# Fitting an antibody to a CENP-V/GFA domain

How can a binder cover greasy side chains while satisfying the charges and backbone groups beside them? That was the problem posed by this site on a CENP-V/GFA domain-containing protein from leotiomyceta. Every structure and verdict here came from prediction, with no affinity measured.

Target: MVDLTRRGICMCQGVVYEVEGKPEKTMACYCKHCKLNAGGAFQIVASFNKEQVKVVSGENLIGTWTLKDTTTGNDKHKRFCTRCGCTLWTVPMMFGGDKFMVRTSLLENGLEDYKPEGEIFTAGRPAYIEAIRGI

Starting antibody Fv, numbered sequentially along each chain: VH: QVQLVQSGAEVKKPGASVKVSCKAFGYTFTDDYIHWVRQAPGQGLEWVGWIDPDNGRTKYAQKFQGRVTMTRDTSISTAYMELSRLRSDDTAVYYCARESPYGEHSSLDVWGQGTMVTVSS VL: DIQMTQSPSSVSASVGDRVTIACRASQDTFWALNWYQQRPGKAPQLLIYAEKVLYSGVPSRFSGSGSGTDFTLTINSLQPEDFATYYCQQSQSDSWTFGGGTKLEIK

Computed backbone of the complex, before any changes:
């Protein structure tokens, strides 16, 4: 059961944020950049509207790195903790900057409470990993 | 400019094989997946599969599993699709197309001109 | 596999008309819903990706709407060059699928 408000932290706990309400979608992403960010085979992300995400403390620790998309012109902003390097969320400009792609692993009990409902970029799934069960 | 250029039309007999080539220009060939899509005369688009040029991994639509082989030669930036045991209903235009892996979208943004494969007795 | 159903299969319209084309997916596509335009004798071209985002160089008279399983392509103020077949396509699953196509004829 997802609470109305859920707390998230980076690895060093210097950045504390909250998400309110339900995400629009929760998904596993196998794209090249998600694998690089995760250091693993995929990331689980939940899409929240920007109004649903509030930084509680540590805003001065949040950095931005921008991936330019020369094919479409739609940049993607990576928000991360400058002290520990954790990626908090990305902001794809293809949605006008209004959606935050929040990493569920940083949310309190997030992997259990925000199970992926679908998979994207599945061409990038390594051969030794099966599709996520039950979706 | 980004471009995919395919080999010329082929006429084949039932039971033969065909190999279609797709040469990439204007981008780093190994960065983006190459898909193959076919279209029988007067019909819609049908996905055949993809290849990751970086490592040679492939995925095929179940309909083609066992008859299609996708390969690539990174030294000449070229992808290949070979379809074996041809039947008359394999007569179609075969397209290669690039999947853009960037951002939160997965689409076919650049298409080759198509290769007509005619299978007739 | 995710089945894609387009309607109508064909439509006739006049220059200046507003045309809508529907696409229904059998399962949620998670933004991985694209539209392609194919002019007679030509390769398809990407028109709209991620449900609603216009591909580079596509005129603003084209728009995508909908979410989840129900999608619409809209052409405002139809032009003679819009005579083509339009395909929706999902890329959410391992097996990509296209809708059956909608042929747009200019009266």
């Amino acid at each position: 059961m997802v609470d109305l408000t859920r707390r998230g932290i980076c690895m060093c706990q210097g950045v504390v944020y909250e998400v309110e309400g339900k995400p629009e979608k929760t998904m596993a992403c196998y794209c090249k950049h998600c694998k690089l960010n995760a250091g693993g085979a995929f990331q689980i992300v939940a899409s929240f509207n920007k109004e649903q995400v509030k930084v509680v403390s540590g805003e001065n620790l949040i950095g931005t790195w921008t991936l330019k998309d020369t094919t479409t012109g739609n940049d993607k902003h990576k928000r991360f903790c400058t002290r520990c390097g954790c990626t908090l969320w990305t902001v794809p400009m293809m949605f006008g900057g209004d959606k935050f792609m929040v990493r569920t692993s940083l949310l309190e009990n997030g992997l259990e409470d925000y199970k992926p409902e679908g998979e994207i970029f599945t061409a990038g799934r390594p051969a030794y990993i099966e599709a996520i069960r039950g979706i | 400019q980004v471009q995919l250029v395919q080999s010329g039309a082929e006429v084949k007999k039932p039971g033969a094989s065909v190999k279609v080539s797709c040469k990439a220009f204007g981008y780093t060939f190994t960065d983006d997946y190459i898909h193959w899509v076919r279209q029988a005369p007067g019909q819609g688009l049908e996905w055949v599969g993809w290849i990751d040029p970086d490592n040679g991994r492939t995925k095929y639509a179940q309909k083609f599993q066992g008859r299609v082989t996708m390969t690539r030669d990174t030294s000449i930036s070229t992808a290949y699709m070979e379809l074996s045991r041809l039947r008359s209903d394999d007569t179609a235009v075969y397209y290669c197309a690039r999947e853009s892996p960037y951002g939160e979208h997965s689409s076919l943004d650049v298409w080759g001109q198509g290769t007509m494969v005619t299978v007739s007795s | 596999d995710i089945q894609m159903t387009q309607s109508p299969s064909s439509v006739s319209a006049s220059v200046g008309d507003r045309v809508t084309i529907a696409c229904r997916a059998s399962q949620d596509t998670f933004w991985a819903l694209n539209w392609y335009q194919q002019r007679p004798g030509k390769a398809p071209q990407l028109l709209i990706y991620a449900e609603k985002v216009l591909y580079s160089g596509v005129p603003s008279r084209f728009s995508g709407s909908g979410s989840g399983t129900d999608f619409t392509l809209t052409i405002n103020s139809l032009q003679p060059e819009d005579f083509a077949t339009y395909y929706c396509q999902q890329s959410q699953s391992d097996s990509w699928t296209f809708g059956g196509g909608t042929k747009l004829e200019i009266k």

Initially, light-chain F30 and W31 lay against target K25, while heavy-chain Y33, W50 and R57 gathered around target A123. Each variant was compared with the current lead.

## 1. Heavy-chain S106F + light-chain F30S

This variant was predicted to be strongly affinity-lowering. Heavy-chain S106 had rested against target F121, and light-chain F30 against target K25, E117 and G118. No reliable complex emerged, so crowding at one position and lost aromatic surface at the other remained guesses.

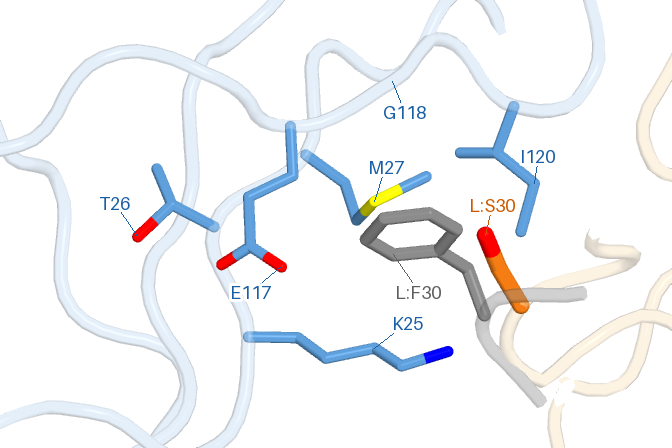
Light-chain F30S, old side chain gray and new orange, with target K25, E117 and G118 in blue. Each close-up shows one of several predicted models, with close polar atoms joined by dashes; the text goes by what most predictions agree on, which may be fewer bonds.

## 2. Heavy-chain E104V + light-chain V53L

These changes were expected to lower affinity. Heavy-chain E104 had formed a salt bridge with target K76 and touched P92 and M94, whereas valine met only F95. Light-chain 53 kept its contact with target M94. Lost polar character at 104 may have mattered, though neither change was tested alone.

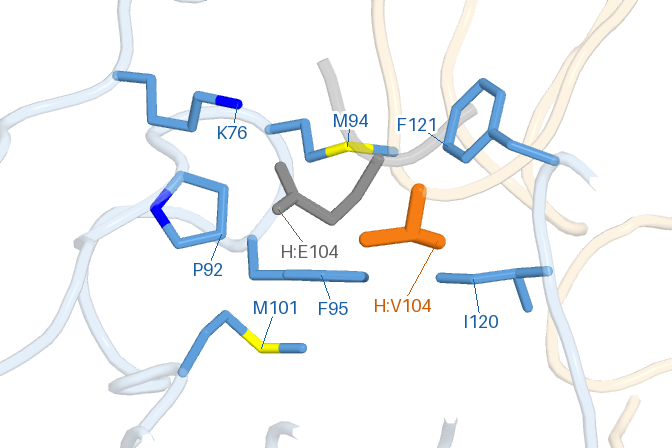
Heavy-chain E104V with target K76, P92, M94 and F95.

## 3. Light-chain A32M

With this change, the antibody was modelled as a tighter partner and became the current lead. Alanine in CDR-L1 had made no lasting contact, but methionine reached target I120 and F121. Its flexible, nonpolar side chain probably filled unused space. Light-chain A50 also gained contact with target M94.

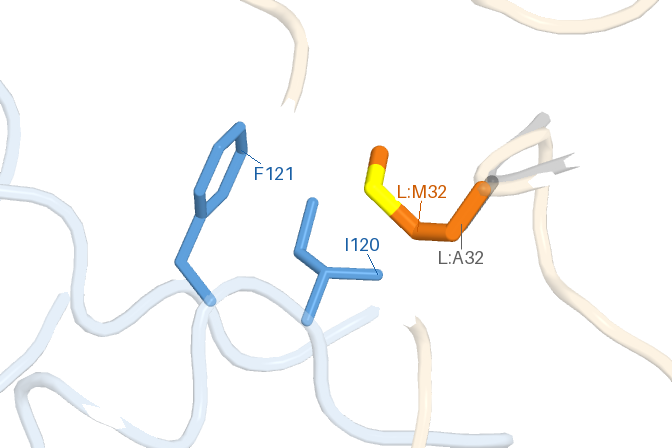
Light-chain A32M with target I120 and F121.

## 4. Light-chain M32Y

The prediction marked this variant as affinity-lowering. Tyrosine still touched target I120 and F121, and light-chain W31 even gained a hydrogen bond to target E24. The contacts did not explain the loss, though a rigid ring may have fitted less comfortably. Methionine stayed.

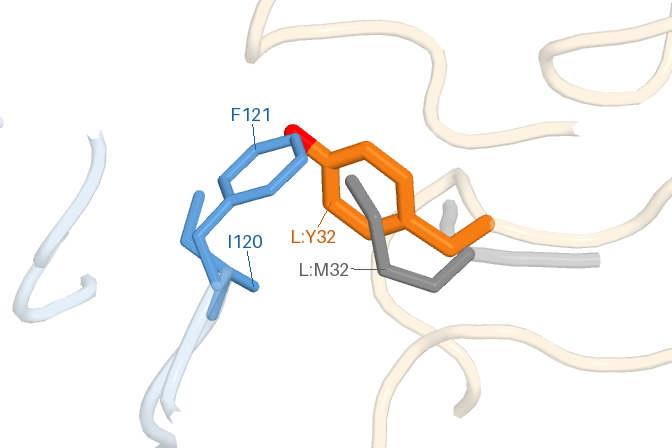
Light-chain M32Y with target I120 and F121.

## 5. Light-chain F30Q + S93N

This pair was expected to reduce affinity. Glutamine touched target M27 in place of K25, E117 and G118, while position 93 remained peripheral. Elsewhere, backbone hydrogen bonds formed to target K32 and T122, but one to A123 disappeared, along with some packing. Losing the ring's broad surface was a plausible cause.

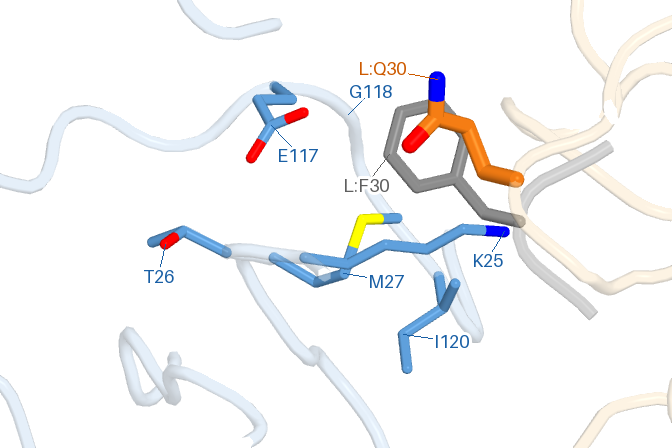
Light-chain F30Q with target K25, M27, E117 and G118.

## 6. Heavy-chain R98L + light-chain W31F

Together these produced a tighter predicted partner, and both were carried forward. Heavy-chain R98 had only grazed target T71, and leucine made no persistent contact. The smaller light-chain ring kept target E24, K25 and M27 but released S47, F95 and M101.

Heavy-chain P101 gained a backbone hydrogen bond with target K32, while heavy-chain Y33 lost its bond to target A123. The loops may have settled better, but neither change could be credited alone.

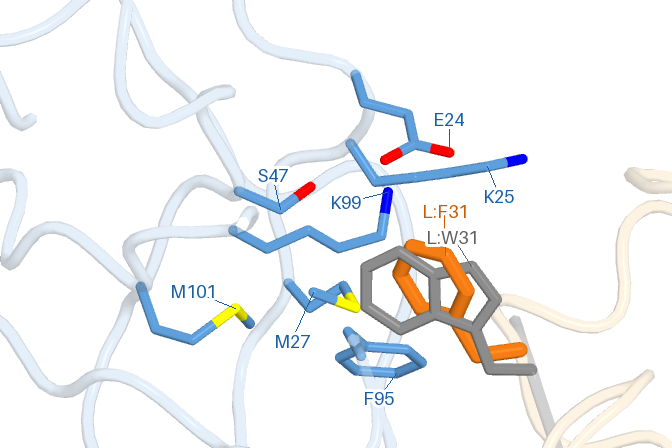
Light-chain W31F with target E24, K25, M27 and F95.

## 7. Light-chain Q92R

This variant was computed to be affinity-lowering. Glutamine in CDR-L3 had hydrogen-bonded to the backbone of target E119, whereas arginine merely brushed that strand. Light-chain D94 also lost its salt bridge to target R125, suggesting that the longer, positive side chain disturbed its neighbours.

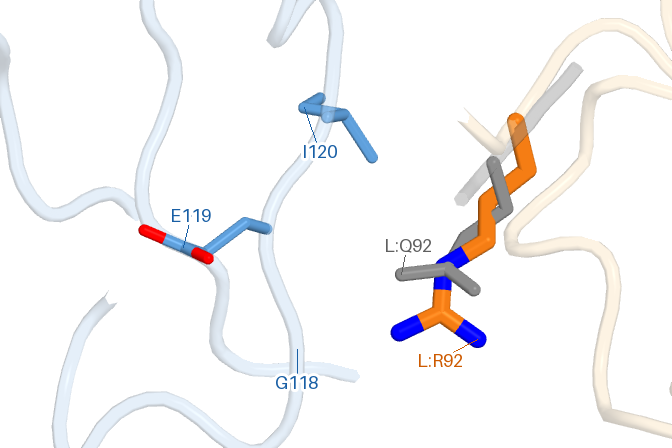
Light-chain Q92R with target G118, E119 and I120.

## 8. Heavy-chain S106E + light-chain Q92R

These changes were expected to lower affinity sharply. This time arginine kept the bond to target E119, so that bond alone could not explain the preference for glutamine. Glutamate, like serine, lay against target F121, possibly at the cost of burying a charge. Heavy-chain P101 also lost its backbone bond with target K32.

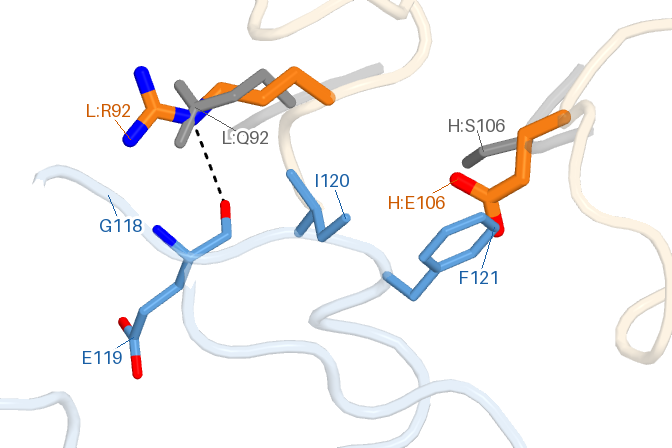
Heavy-chain S106E + light-chain Q92R with target E119, I120 and F121.

## 9. Heavy-chain R57E

With this charge reversal, the antibody was modelled as a looser partner. Arginine in CDR-H2 had donated hydrogen bonds to the backbone of target A123 and R125. Glutamate could not donate them and fell out of contact, which probably explained the decline.

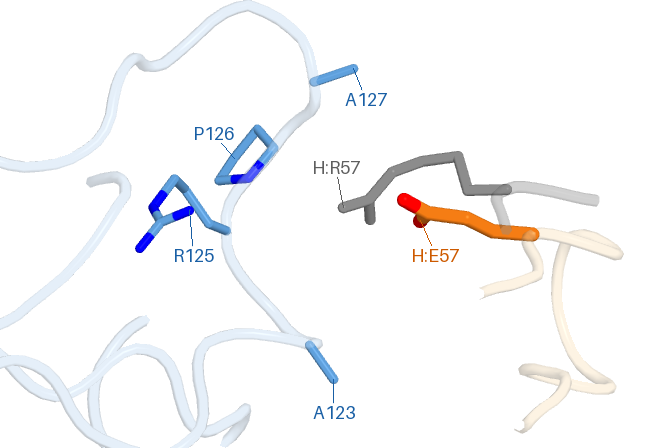
Heavy-chain R57E with target A123 and R125.

## 10. Light-chain F30D + D94L

This variant was predicted to be strongly affinity-lowering. F30 had covered target K25, M27, E117 and G118, while D94 had hydrogen-bonded to target T122 and paired with R125. The new complex was too uncertain to interpret, but aspartate offered no ring for packing and leucine no polar group.

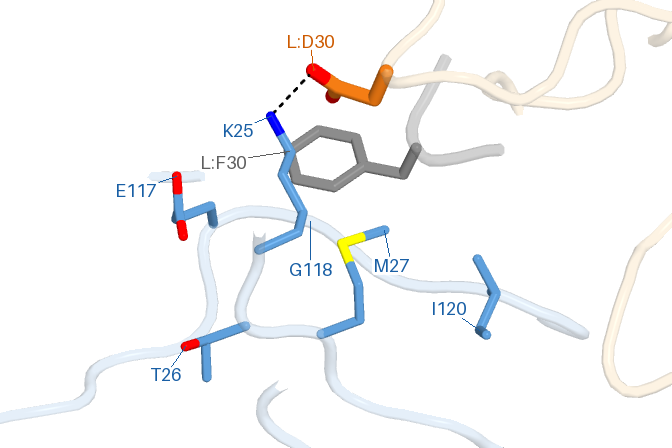
Light-chain F30D with target K25, M27, E117 and G118.

## 11. Heavy-chain R57K + light-chain D28W

The pair was expected to weaken binding greatly. Lysine preserved the backbone bonds to target A123 and R125, whereas tryptophan gave up the salt bridge to target K25 and found no replacement. That loss seemed the likelier cause, although it was not isolated.

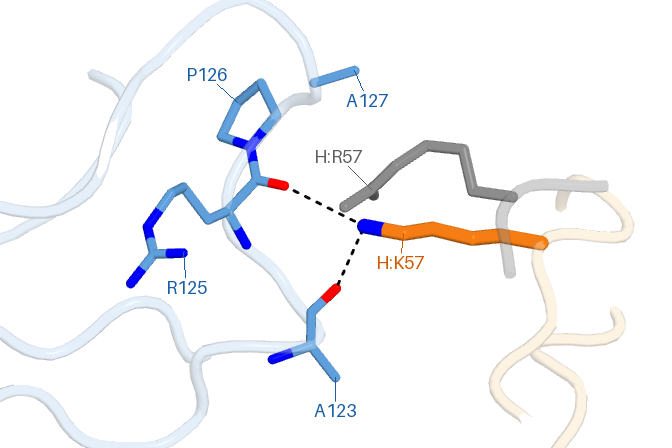
Heavy-chain R57K with target A123 and R125.

## 12. Light-chain F31H + S93D

These changes gave a much looser predicted partner. Histidine kept target K25 but lost E24 and M27, and aspartate, like serine, only skimmed target T122. New contacts elsewhere with target T72 and T122 did not compensate. Reduced nonpolar coverage, the added charge or both could have been responsible.

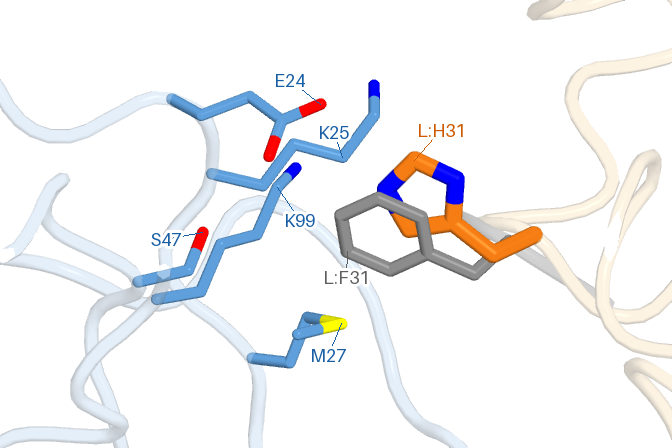
Light-chain F31H with target E24, K25 and M27.

## 13. Heavy-chain E104D + S107G

This variant was computed to be affinity-enhancing and became the current lead. The contacts did not show why: aspartate lost the salt bridge to target K76 and stayed near the like-charged D69, while position 107 had no stable contact before or after. Glycine may have let CDR-H3 relax.

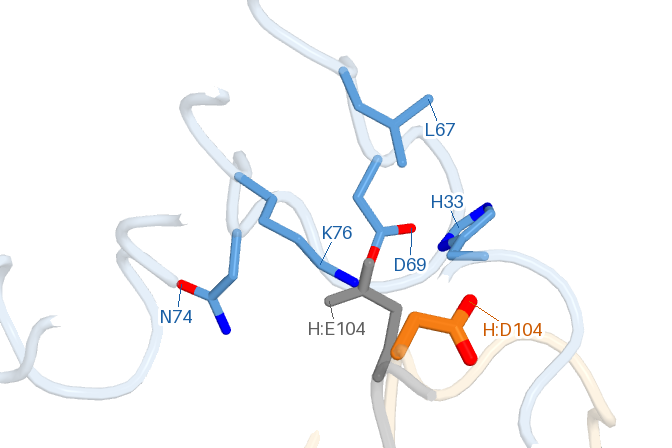
Heavy-chain E104D with target D69 and K76.

## 14. Heavy-chain E99I + P101K

These changes were expected to lower affinity. Isoleucine lost faint contacts with target F121 and A123. Lysine paired with target D69 and touched T71, but surrendered proline's hold on K32. Heavy-chain Y102 also left target K32 and H33 for F121, suggesting a loop rearrangement that outweighed the new salt bridge.

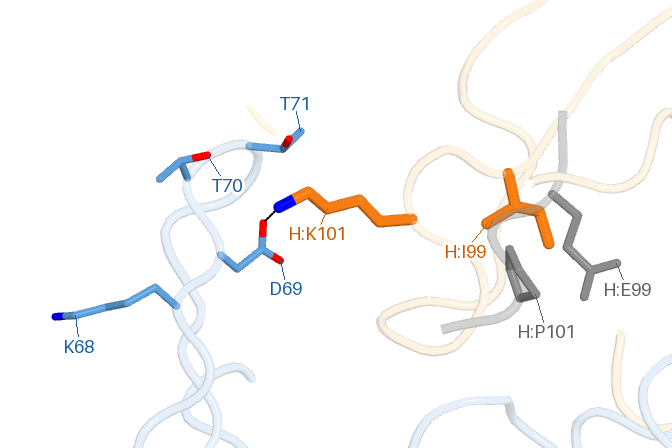
Heavy-chain E99I + P101K with target D69 and T71, the old binder overlaid on the new pose.

## 15. Heavy-chain S100L + Y102E

With this pair, the antibody was modelled as a looser partner. Position 100 stayed marginal, while glutamate lost tyrosine's packing against target K32 and H33. The backbone bonds to both vanished too. Heavy-chain D104 gained a salt bridge to target K76, apparently too little compensation.

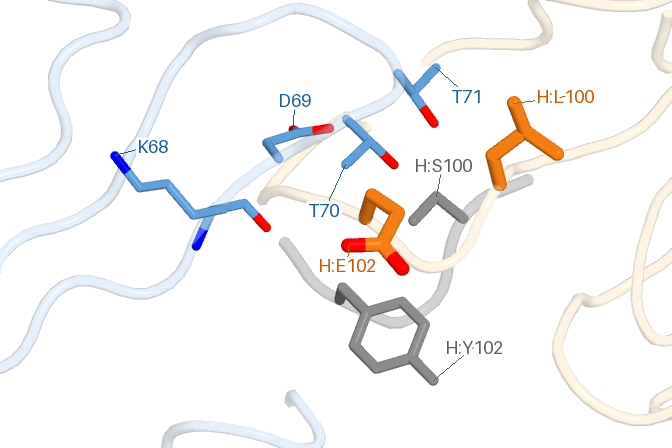
Heavy-chain S100L + Y102E with target D69 and T71, the old binder overlaid on the new pose.

## What the predictions favored

The best design was variant 13, carrying heavy-chain R98L + E104D + S107G and light-chain W31F + A32M. It was predicted to be far better than the start, with a confidently modelled interface.

Final sequence: VH: QVQLVQSGAEVKKPGASVKVSCKAFGYTFTDDYIHWVRQAPGQGLEWVGWIDPDNGRTKYAQKFQGRVTMTRDTSISTAYMELSRLRSDDTAVYYCALESPYGDHSGLDVWGQGTMVTVSS VL: DIQMTQSPSSVSASVGDRVTIACRASQDTFFMLNWYQQRPGKAPQLLIYAEKVLYSGVPSRFSGSGSGTDFTLTINSLQPEDFATYYCQQSQSDSWTFGGGTKLEIK

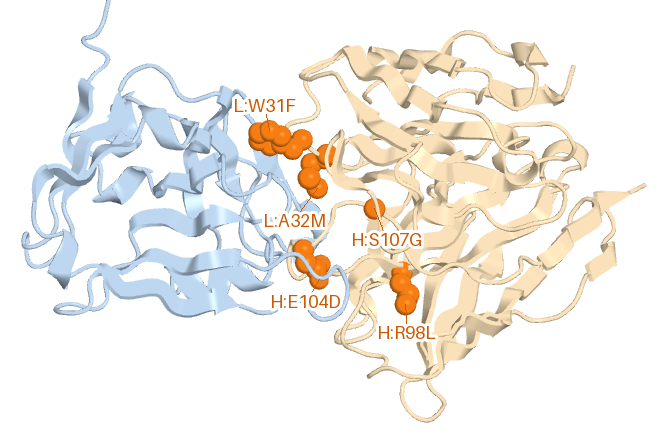
The final complex, target pale blue and binder pale orange, with changed side chains as orange spheres.

On the light chain, the predictions favored a nonpolar CDR-L1 patch: phenylalanines at 30 and 31 over target K25 and M27, and flexible methionine at 32 against target I120 and F121. Around it, they favored acids at 28 and 94 for target K25 and R125, and glutamine at 92 for the target E119 backbone.

On the heavy chain, the favored design had aromatics at 33 and 50 against target A123, a hydrogen-bond donor at 57, and P101 and Y102 against target K32 and H33.

Single changes argued against tyrosine at light-chain 32, arginine at light-chain 92 and glutamate at heavy-chain 57. Paired changes argued, less directly, against polar residues at light-chain 30 and 31, bulk or charge at heavy-chain 106, and trading the contacts with target K32 and H33 for a salt bridge.